# Designing a nanobody against the flagellar protein FlgN

The nanobody covers a mostly helical surface of the flagellar protein FlgN from Erythrobacteraceae, where charged side chains lie among leucines, valines and alanines. All structures and binding effects described here are computed, and none is measured.

Target sequence: MSGDNTLADSLRQMLAVLETERQALAALDVDALTLSTRDKDALCVVLGSQGGDGLDPECRTLVAAARQKNEVNRKVRNLLAANVTARLDALTASPGTYADPQAQRI

Starting nanobody: EVQLLESGGGEVQPGGSLRLSCAASGFTDSRATMSWYRQAPGKQREWVSIILYNGLTYYAESVKGRFTISRDNAKNTLYLQMSSLRAEDTAVYYCARQDVTIILLGPDRRTYWGQGTLVTVKP

Predicted complex (target, then binder):
């Protein structure tokens, strides 16, 4: 009854949260990113508690979709951060002052 | 100074009920994901329940249908209504809050814990 939070339901909610994150990234909406990140973290806890032996085919499909969407969002976030860094580097570029390539990662 | 303070623990007979409270103070952002964890003697801390910012609630399978998480934003207080208590529910119950700050589009995370409140279900 009130326990209808199946693994499949939680994975579908994770997909919805990942879509919200994607939209927040596209809009550069930091407030929406903060809220979606909090919900994503919470659903990771829920999913960790719901793990069982073997996944049925629907859950396998949902996990694969969530992993793919999360990876896309991660790459977009990294690209946006690198763009900001490159713009700052261009503004501060002086002969002989480029930073160590490994410094100041997000 | 930020603080999470649990209360409402105690001894109860099997089948009984308790309501736990967690008063939050000192936090500047009230829009938080809040959760309950528990730790029985000699066991790992385990997740019990969580309430998302959007109000959705989730429960560990072992407590579904018996426990209800809720919060009162006006009082900055998180609740866990426990019913149909069993011996295996005996544990120290902890309130937790996870904060996230976005820095250069990436998250910086911090978790706050209360000191815990003991629930004992007697045989």
């Amino acid at each position: 009854m009130s326990g209808d939070n199946t693994l499949a339901d939680s994975l579908r909610q994770m997909l919805a949260v990942l879509e919200t994150e994607r939209q927040a990234l596209a809009a550069l909406d930091v407030d929406a990113l903060t809220l979606s990140t909090r919900d994503k973290d919470a659903l990771c806890v829920v999913l960790g508690s719901q793990g069982g032996d073997g996944l049925d085919p629907e859950c396998r499909t949902l996990v694969a979709a969530a992993r793919q969407k999360n990876e896309v969002n991660r790459k977009v976030r990294n690209l946006l951060a690198a763009n900001v860094t490159a713009r700052l580097d261009a503004l501060t570029a002086s002969p002989g002052t480029y930073a160590d390539p490994q410094a100041q990662r997000i | 100074e930020v603080q999470l303070l649990e209360s409402g623990g105690g001894e109860v007979q099997p089948g009984g009920s308790l309501r736990l409270s967690c008063a939050a103070s000192g936090f500047t952002d009230s829009r938080a994901t809040m959760s309950w964890y528990r730790q029985a003697p000699g066991k790992q801390r385990e997740w019990v329940s969580i309430i998302l910012y959007n109000g959705l609630t989730y429960y560990a399978e072992s407590v579904k249908g018996r426990f209800t998480i809720s919060r009162d934003n006006a009082k900055n207080t998180l609740y866990l209504q426990m019913s149909s208590l069993r011996a295996e529910d005996t544990a120290v119950y902890y309130c937790a809050r996870q904060d996230v700050t976005i820095i250069l589009l990436g998250p910086d995370r911090r978790t706050y814990w209360g000191q815990g409140t003991l629930v004992t279900v007697k045989p």

Residues are numbered sequentially along each chain, without an antibody numbering scheme. At the start, the binder's CDR1 loop meets target Asp31, Leu35 and Arg38, while CDR2 lies around target Ala42 and Leu43. CDR3 reaches from target Val30 to Asp41 and across to Arg77 and Leu80, and framework Trp47 rests on target Val45, Val46 and Ser49.

## 1. T57N/V100T

Q: Binder Thr57 in CDR2 grazes target Asn5. Val100 in CDR3 lies against target Thr37 and Arg38, with a backbone hydrogen bond to the latter. What does T57N/V100T do?

A: It is expected to enhance affinity, and both substitutions are carried forward. Asn57 brushes target Met1, Ser2 and Asn5. Thr100 keeps the Thr37 contact and the hydrogen bond but stops packing against Arg38, and binder Arg31 loses its backbone hydrogen bond to that residue. Threonine may suit these polar surroundings, although neither substitution is tested alone.

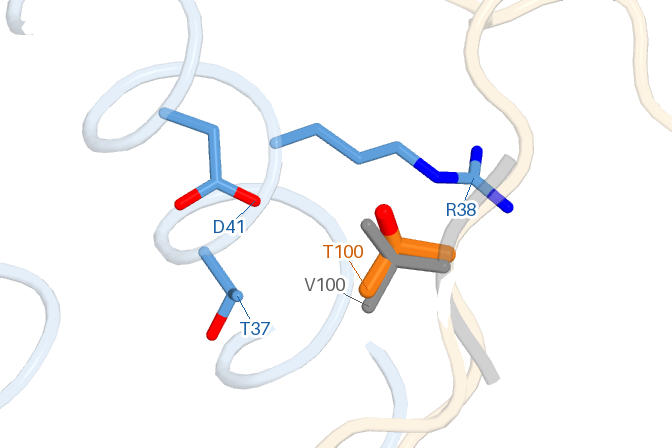
V100T beside target Thr37, Arg38 and Asp41, with the old side chain gray, the new one orange and target residues blue. These views use one predicted model apiece and draw its polar contacts as dashes; some don't hold up in repeat predictions, and the text doesn't count them.

## 2. L104S

Q: Binder Leu104 in CDR3 makes only light contact with target Ala81 and Val84. How does L104S fare?

A: This substitution is expected to reduce affinity sharply. The variant has no reliable placement on FlgN. Leucine may shelter a nonpolar patch or support the loop, but its light contacts do not explain so large an effect.

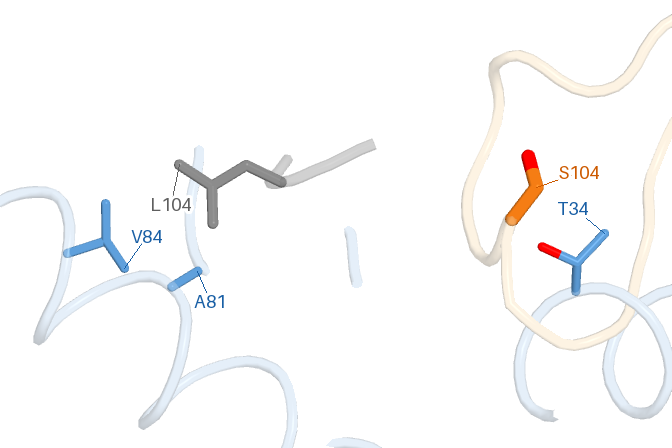
L104S laid onto the earlier design's pose, near target Thr34, Ala81 and Val84.

## 3. L52N

Q: Binder Leu52 in CDR2 sits against target Asp39, Ala42 and Leu43. What follows from L52N?

A: A large reduction in affinity is expected, and the binding position becomes uncertain. Asparagine is close to leucine in size, but its polar amide is probably a poor cover for the target's alanine and leucine.

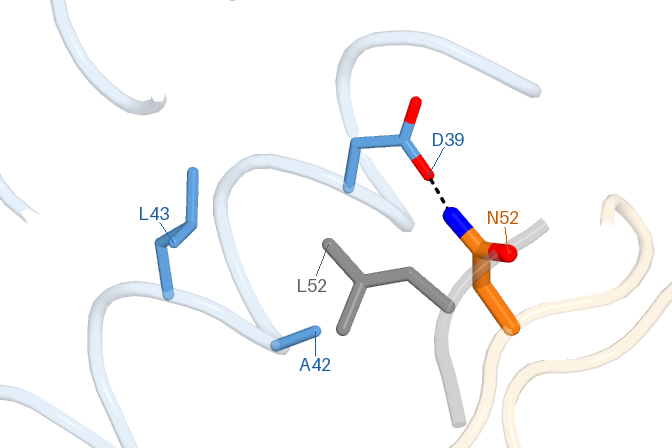
L52N with target Asp39, Ala42 and Leu43.

## 4. D29L

Q: Binder Asp29 in CDR1 forms a salt bridge with target Arg38. What is the effect of D29L?

A: It is expected to reduce affinity greatly. No dependable complex emerges. Leucine cannot pair with arginine's positive charge, so loss of the salt bridge is a likely cause.

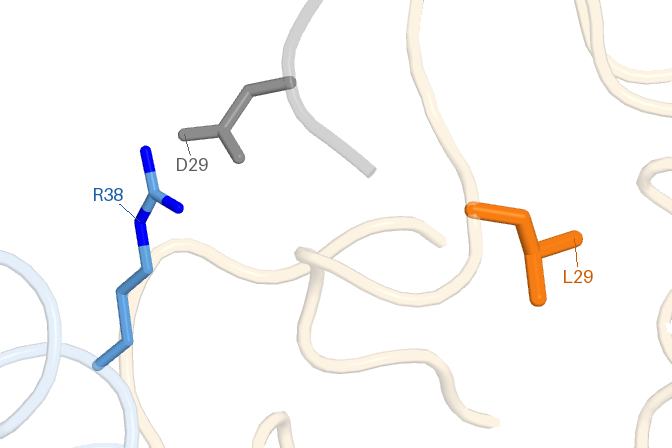
D29L placed on the earlier design's pose, beside target Arg38.

## 5. D29W

Q: D29W puts a large aromatic ring in place of the same binder aspartate, the partner of target Arg38. What happens?

A: This too is expected to reduce affinity far below that of the best design so far, and the pose is unsettled. Tryptophan can stack against arginine, but here that apparently cannot replace a compact, negatively charged partner.

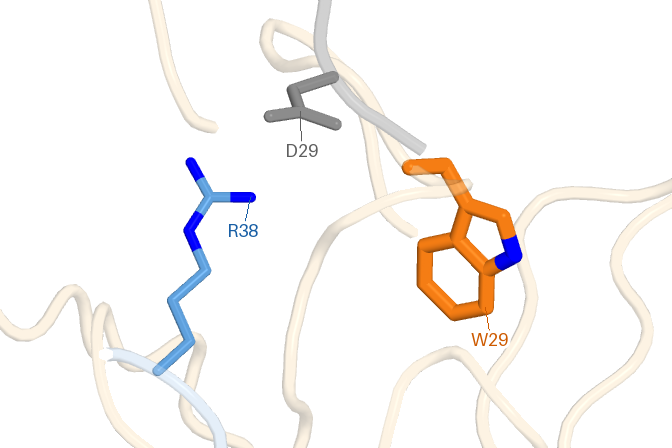
D29W overlaid on the earlier design's pose, with target Arg38.

## 6. D29Q/I50L

Q: Binder Asp29 pairs with target Arg38, and Ile50 in CDR2 rests on target Ala42. How does D29Q/I50L compare?

A: The pair is expected to reduce affinity steeply, with no trustworthy binding arrangement. Glutamine is polar but neutral, so the result fits a need for negative charge at position 29. Leucine's different branching at position 50 could also contribute.

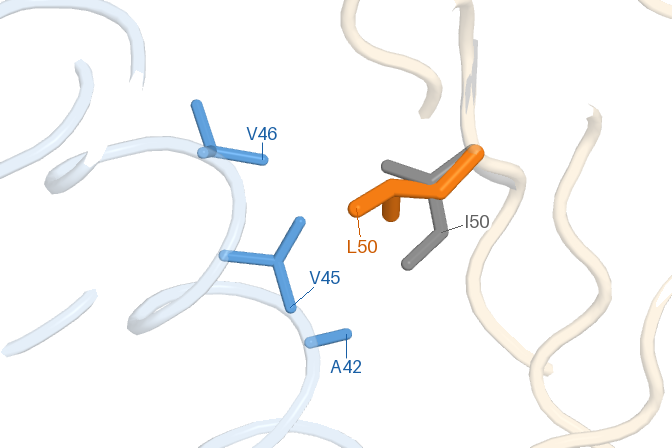
I50L laid onto the earlier design's pose, near target Ala42, Val45 and Val46.

## 7. R31M/T101S

Q: Binder Arg31 in CDR1 forms a salt bridge with target Asp31 and leans on target Leu35. Thr101 in CDR3 has no steady partner on FlgN. What does R31M/T101S do?

A: Much lower affinity is expected, and the variant cannot be placed with confidence. Methionine removes a positive charge, while serine may loosen CDR3. Either or both could be responsible.

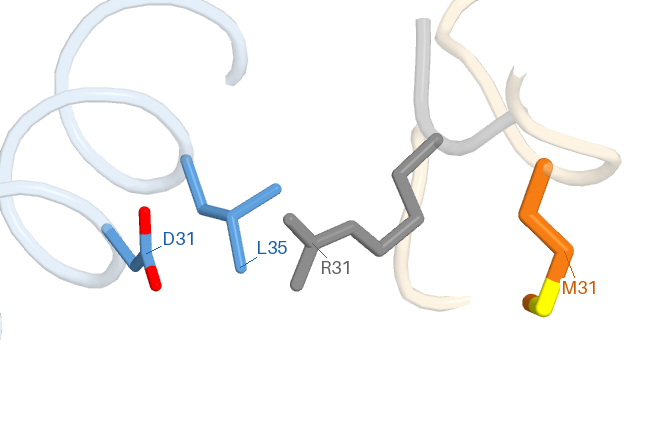
R31M with target Asp31 and Leu35.

## 8. R31H/T100W

Q: Binder Arg31 meets target Asp31 and Leu35, while binder Thr100 meets target Thr37 and Arg38. What comes of R31H/T100W?

A: Together they are expected to reduce affinity severely, leaving the new contacts unclear. Histidine is shorter than arginine and mostly neutral, and tryptophan may be too bulky for threonine's place against the helix.

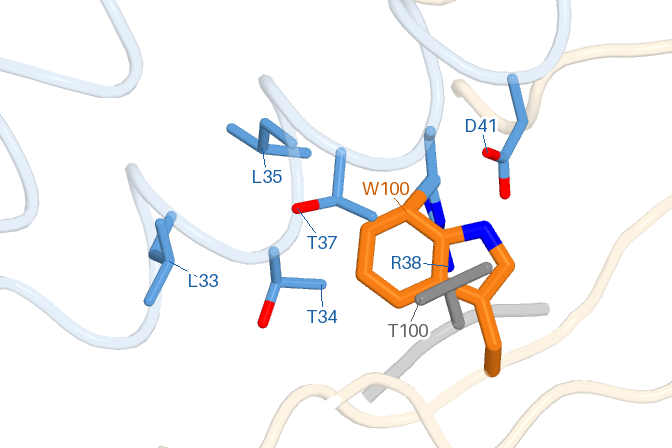
T100W among target Leu33, Thr34, Leu35, Thr37, Arg38 and Asp41.

## 9. N57T/I103P/L104G

Q: Binder Asn57 skims the target's N-terminus. In CDR3, Ile103 makes no lasting target contact and Leu104 grazes target Ala81 and Val84. How does N57T/I103P/L104G fare?

A: The combination is expected to reduce affinity greatly, and it yields no convincing pose. Proline restricts the backbone and glycine frees it, so CDR3 may change shape, though the individual effects are unknown.

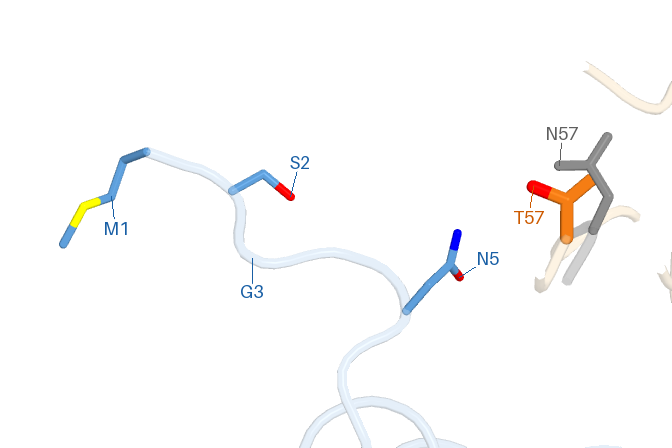
N57T near target Met1, Ser2, Gly3 and Asn5.

## 10. Y53R/L56Q/N57D

Q: In CDR2, Tyr53 lies on target Leu35 and has a backbone hydrogen bond to target Asp39. Binder Leu56 contacts target Gln13, and Asn57 brushes the target's N-terminus. What does Y53R/L56Q/N57D bring?

A: A steep fall in affinity is expected, with no clear placement on the target. Exchanging aromatic and aliphatic side chains for charged and polar ones may strip away useful packing.

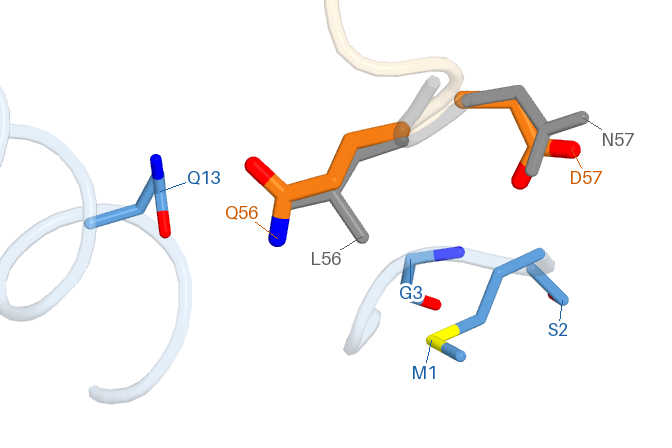
L56Q/N57D on the earlier design's pose, with target Met1, Ser2, Gly3 and Gln13.

## 11. N57T/G106K/D108V

Q: Binder Asn57 lightly contacts target Met1, Ser2 and Asn5, while Gly106 and Asp108 in CDR3 have no steady target partners. What is the effect of N57T/G106K/D108V?

A: These substitutions are expected to enhance affinity, and the variant becomes the best design so far. Lys106 settles against target Ala81, and binder Leu105 gains packing with target Leu28 and Ala81. Val108 and the restored Thr57 make no persistent contact. CDR3 may be better seated, but no single substitution can take the credit.

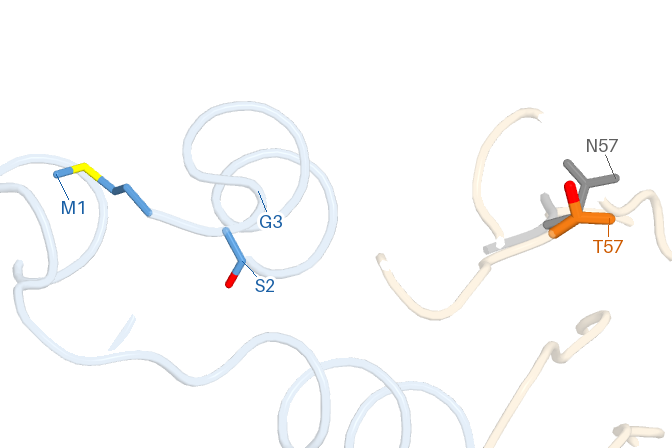
N57T beside target Met1, Ser2 and Gly3.

## 12. N54S

Q: Binder Asn54 in CDR2 only just reaches target Gln13 and Asp39. What follows from N54S?

A: Serine is expected to enhance affinity and is carried forward. It makes no steady target contact, so direct interactions do not explain the gain. A smaller side chain may let the loop sit more comfortably.

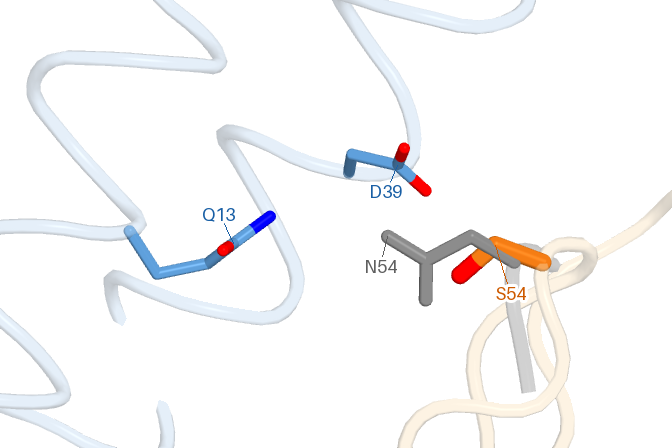
N54S with target Gln13 and Asp39.

## 13. L52Y/T100Y/P107E

Q: Binder Leu52 now covers target Asp39 and Ala42, Thr100 meets target Thr37 and Arg38, and Pro107 in CDR3 rests on target Arg77. How does L52Y/T100Y/P107E compare?

A: It is expected to reduce affinity sharply, and no reliable complex results. The tyrosines may crowd the helix, while losing proline may relax a useful bend in CDR3.

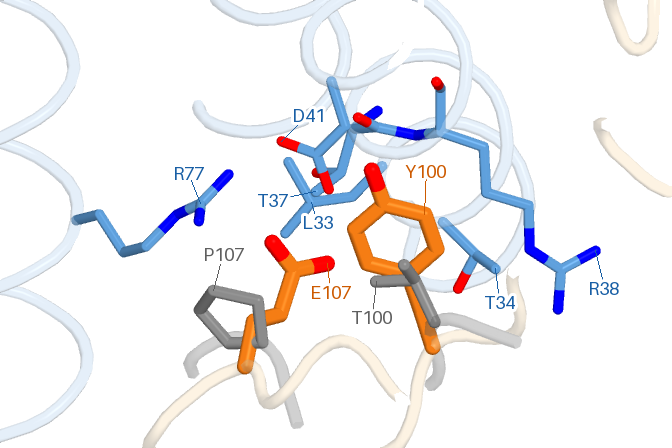
T100Y/P107E laid onto the earlier design's pose, with target Leu33, Thr34, Thr37, Arg38, Asp41 and Arg77.

## 14. I102V/L104G

Q: In CDR3, Ile102 nestles against target Val30, Leu33 and Thr34, and Leu104 skims target Ala81, Val84 and Thr85. What does I102V/L104G do?

A: The pair is expected to reduce affinity. Val102 keeps the same partners, while Gly104 grazes only Ala81. Binder Pro107 gains contact with target Thr37, but Leu105 loses target Leu28 and Lys106 loses target Ala81. The loop probably shifts, and either substitution could contribute.

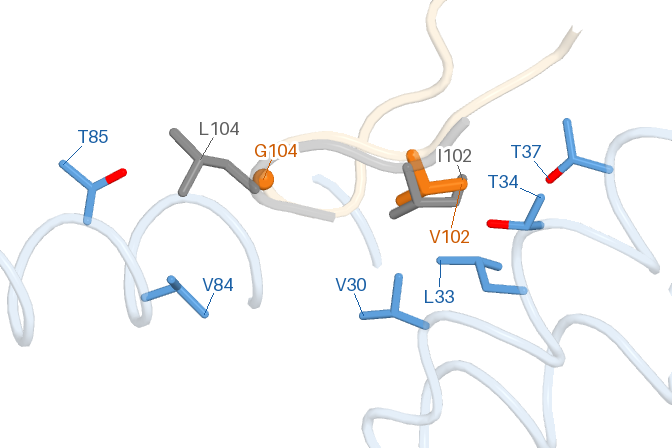
I102V/L104G with target Val30, Leu33, Thr34, Thr37, Val84 and Thr85.

## 15. R31G

Q: Binder Arg31 pairs with target Asp31, lies on target Leu35 and again has a backbone hydrogen bond to target Arg38. What happens with R31G?

A: Removing the side chain is expected to reduce affinity. Gly31 retains only a faint contact with Arg38. The lost interactions, perhaps with added loop flexibility, are the likely cause.

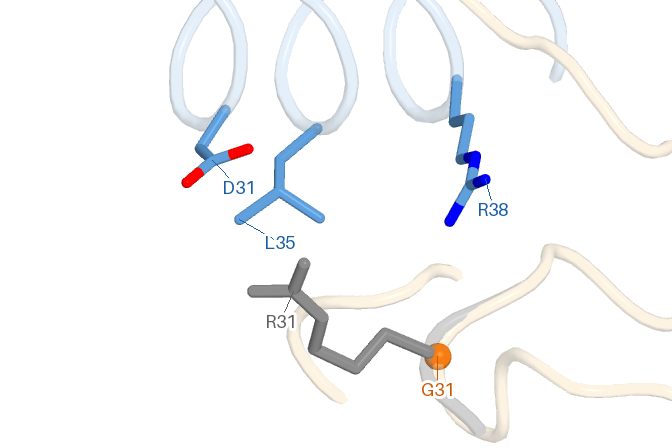
R31G near target Asp31, Leu35 and Arg38.

## 16. R31K

Q: R31K replaces the same binder arginine, which contacts target Asp31, Leu35 and Arg38. How does lysine fare?

A: Affinity is expected to stay about the same, and the best design so far keeps arginine. Lys31 preserves the Leu35 packing and the backbone hydrogen bond to Arg38, without the salt bridge. That bridge therefore seems dispensable when a long, positive side chain maintains the other contacts.

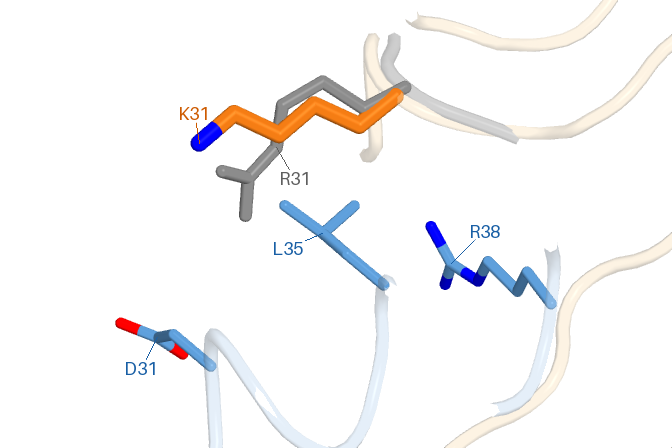
R31K beside target Asp31, Leu35 and Arg38.

## 17. L52Y/R109H

Q: Binder Leu52 sits on target Asp39 and Ala42, and Arg109 in CDR3 lies against target Asp41, forming a salt bridge. What comes of L52Y/R109H?

A: The two are expected to reduce affinity greatly, and the binding position is left in doubt. Tyrosine may be too large for this site, and histidine is unlikely to sustain the salt bridge. Their effects cannot be separated.

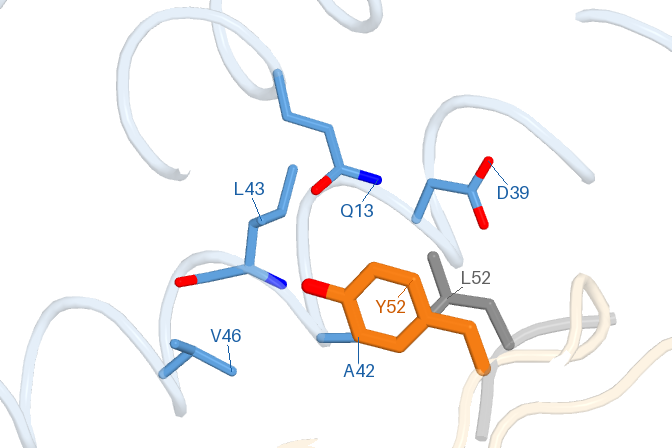
L52Y among target Gln13, Asp39, Ala42, Leu43 and Val46.

## The final design

The overall best is variant 12, which differs from the start by N54S/V100T/G106K/D108V. Together these substitutions are expected to enhance affinity greatly, and the interface is predicted with moderate confidence.

Final sequence: EVQLLESGGGEVQPGGSLRLSCAASGFTDSRATMSWYRQAPGKQREWVSIILYSGLTYYAESVKGRFTISRDNAKNTLYLQMSSLRAEDTAVYYCARQDTTIILLKPVRRTYWGQGTLVTVKP

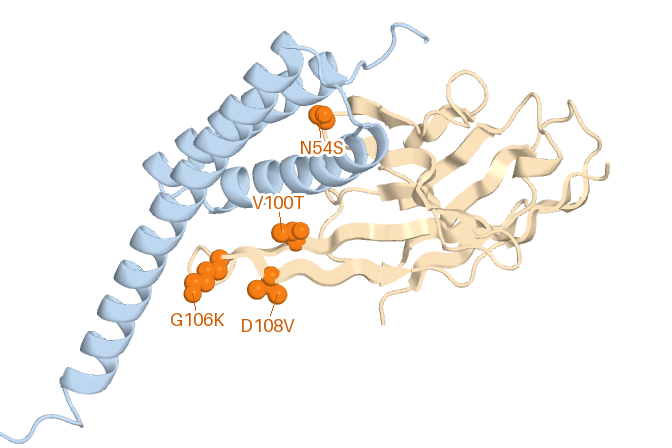
The whole final complex, with the target pale blue, the binder pale orange and side chains that differ from the start as orange spheres.

## What FlgN wants from a binder

The predictions favor matching the target's charges, with binder Asp29 opposite target Arg38 and, on less direct evidence, binder Arg109 opposite target Asp41. At binder position 31, they favor a long, positive side chain, arginine or lysine, lying along target Leu35.

They also favor nonpolar cover for the helices, with binder Leu52 over target Ala42, Ile102 against target Val30 and Leu33, and Leu105 against target Leu28, Leu80 and Ala81. Leucine is preferred at binder position 104 despite its light contacts, as is serine at 54. Binder Thr100, Lys106 and Val108 are supported only in combinations. Binder Trp47 and Tyr58 add aromatic packing around target Val46 but, like Leu105, are never varied.

The predictions disfavor removing the charge at binder position 29, putting small polar residues at 52 or 104, and using glycine at 31. Large aromatics at 52 or 100 and glycine at 104 also look unfavorable, although each is tried only alongside other substitutions.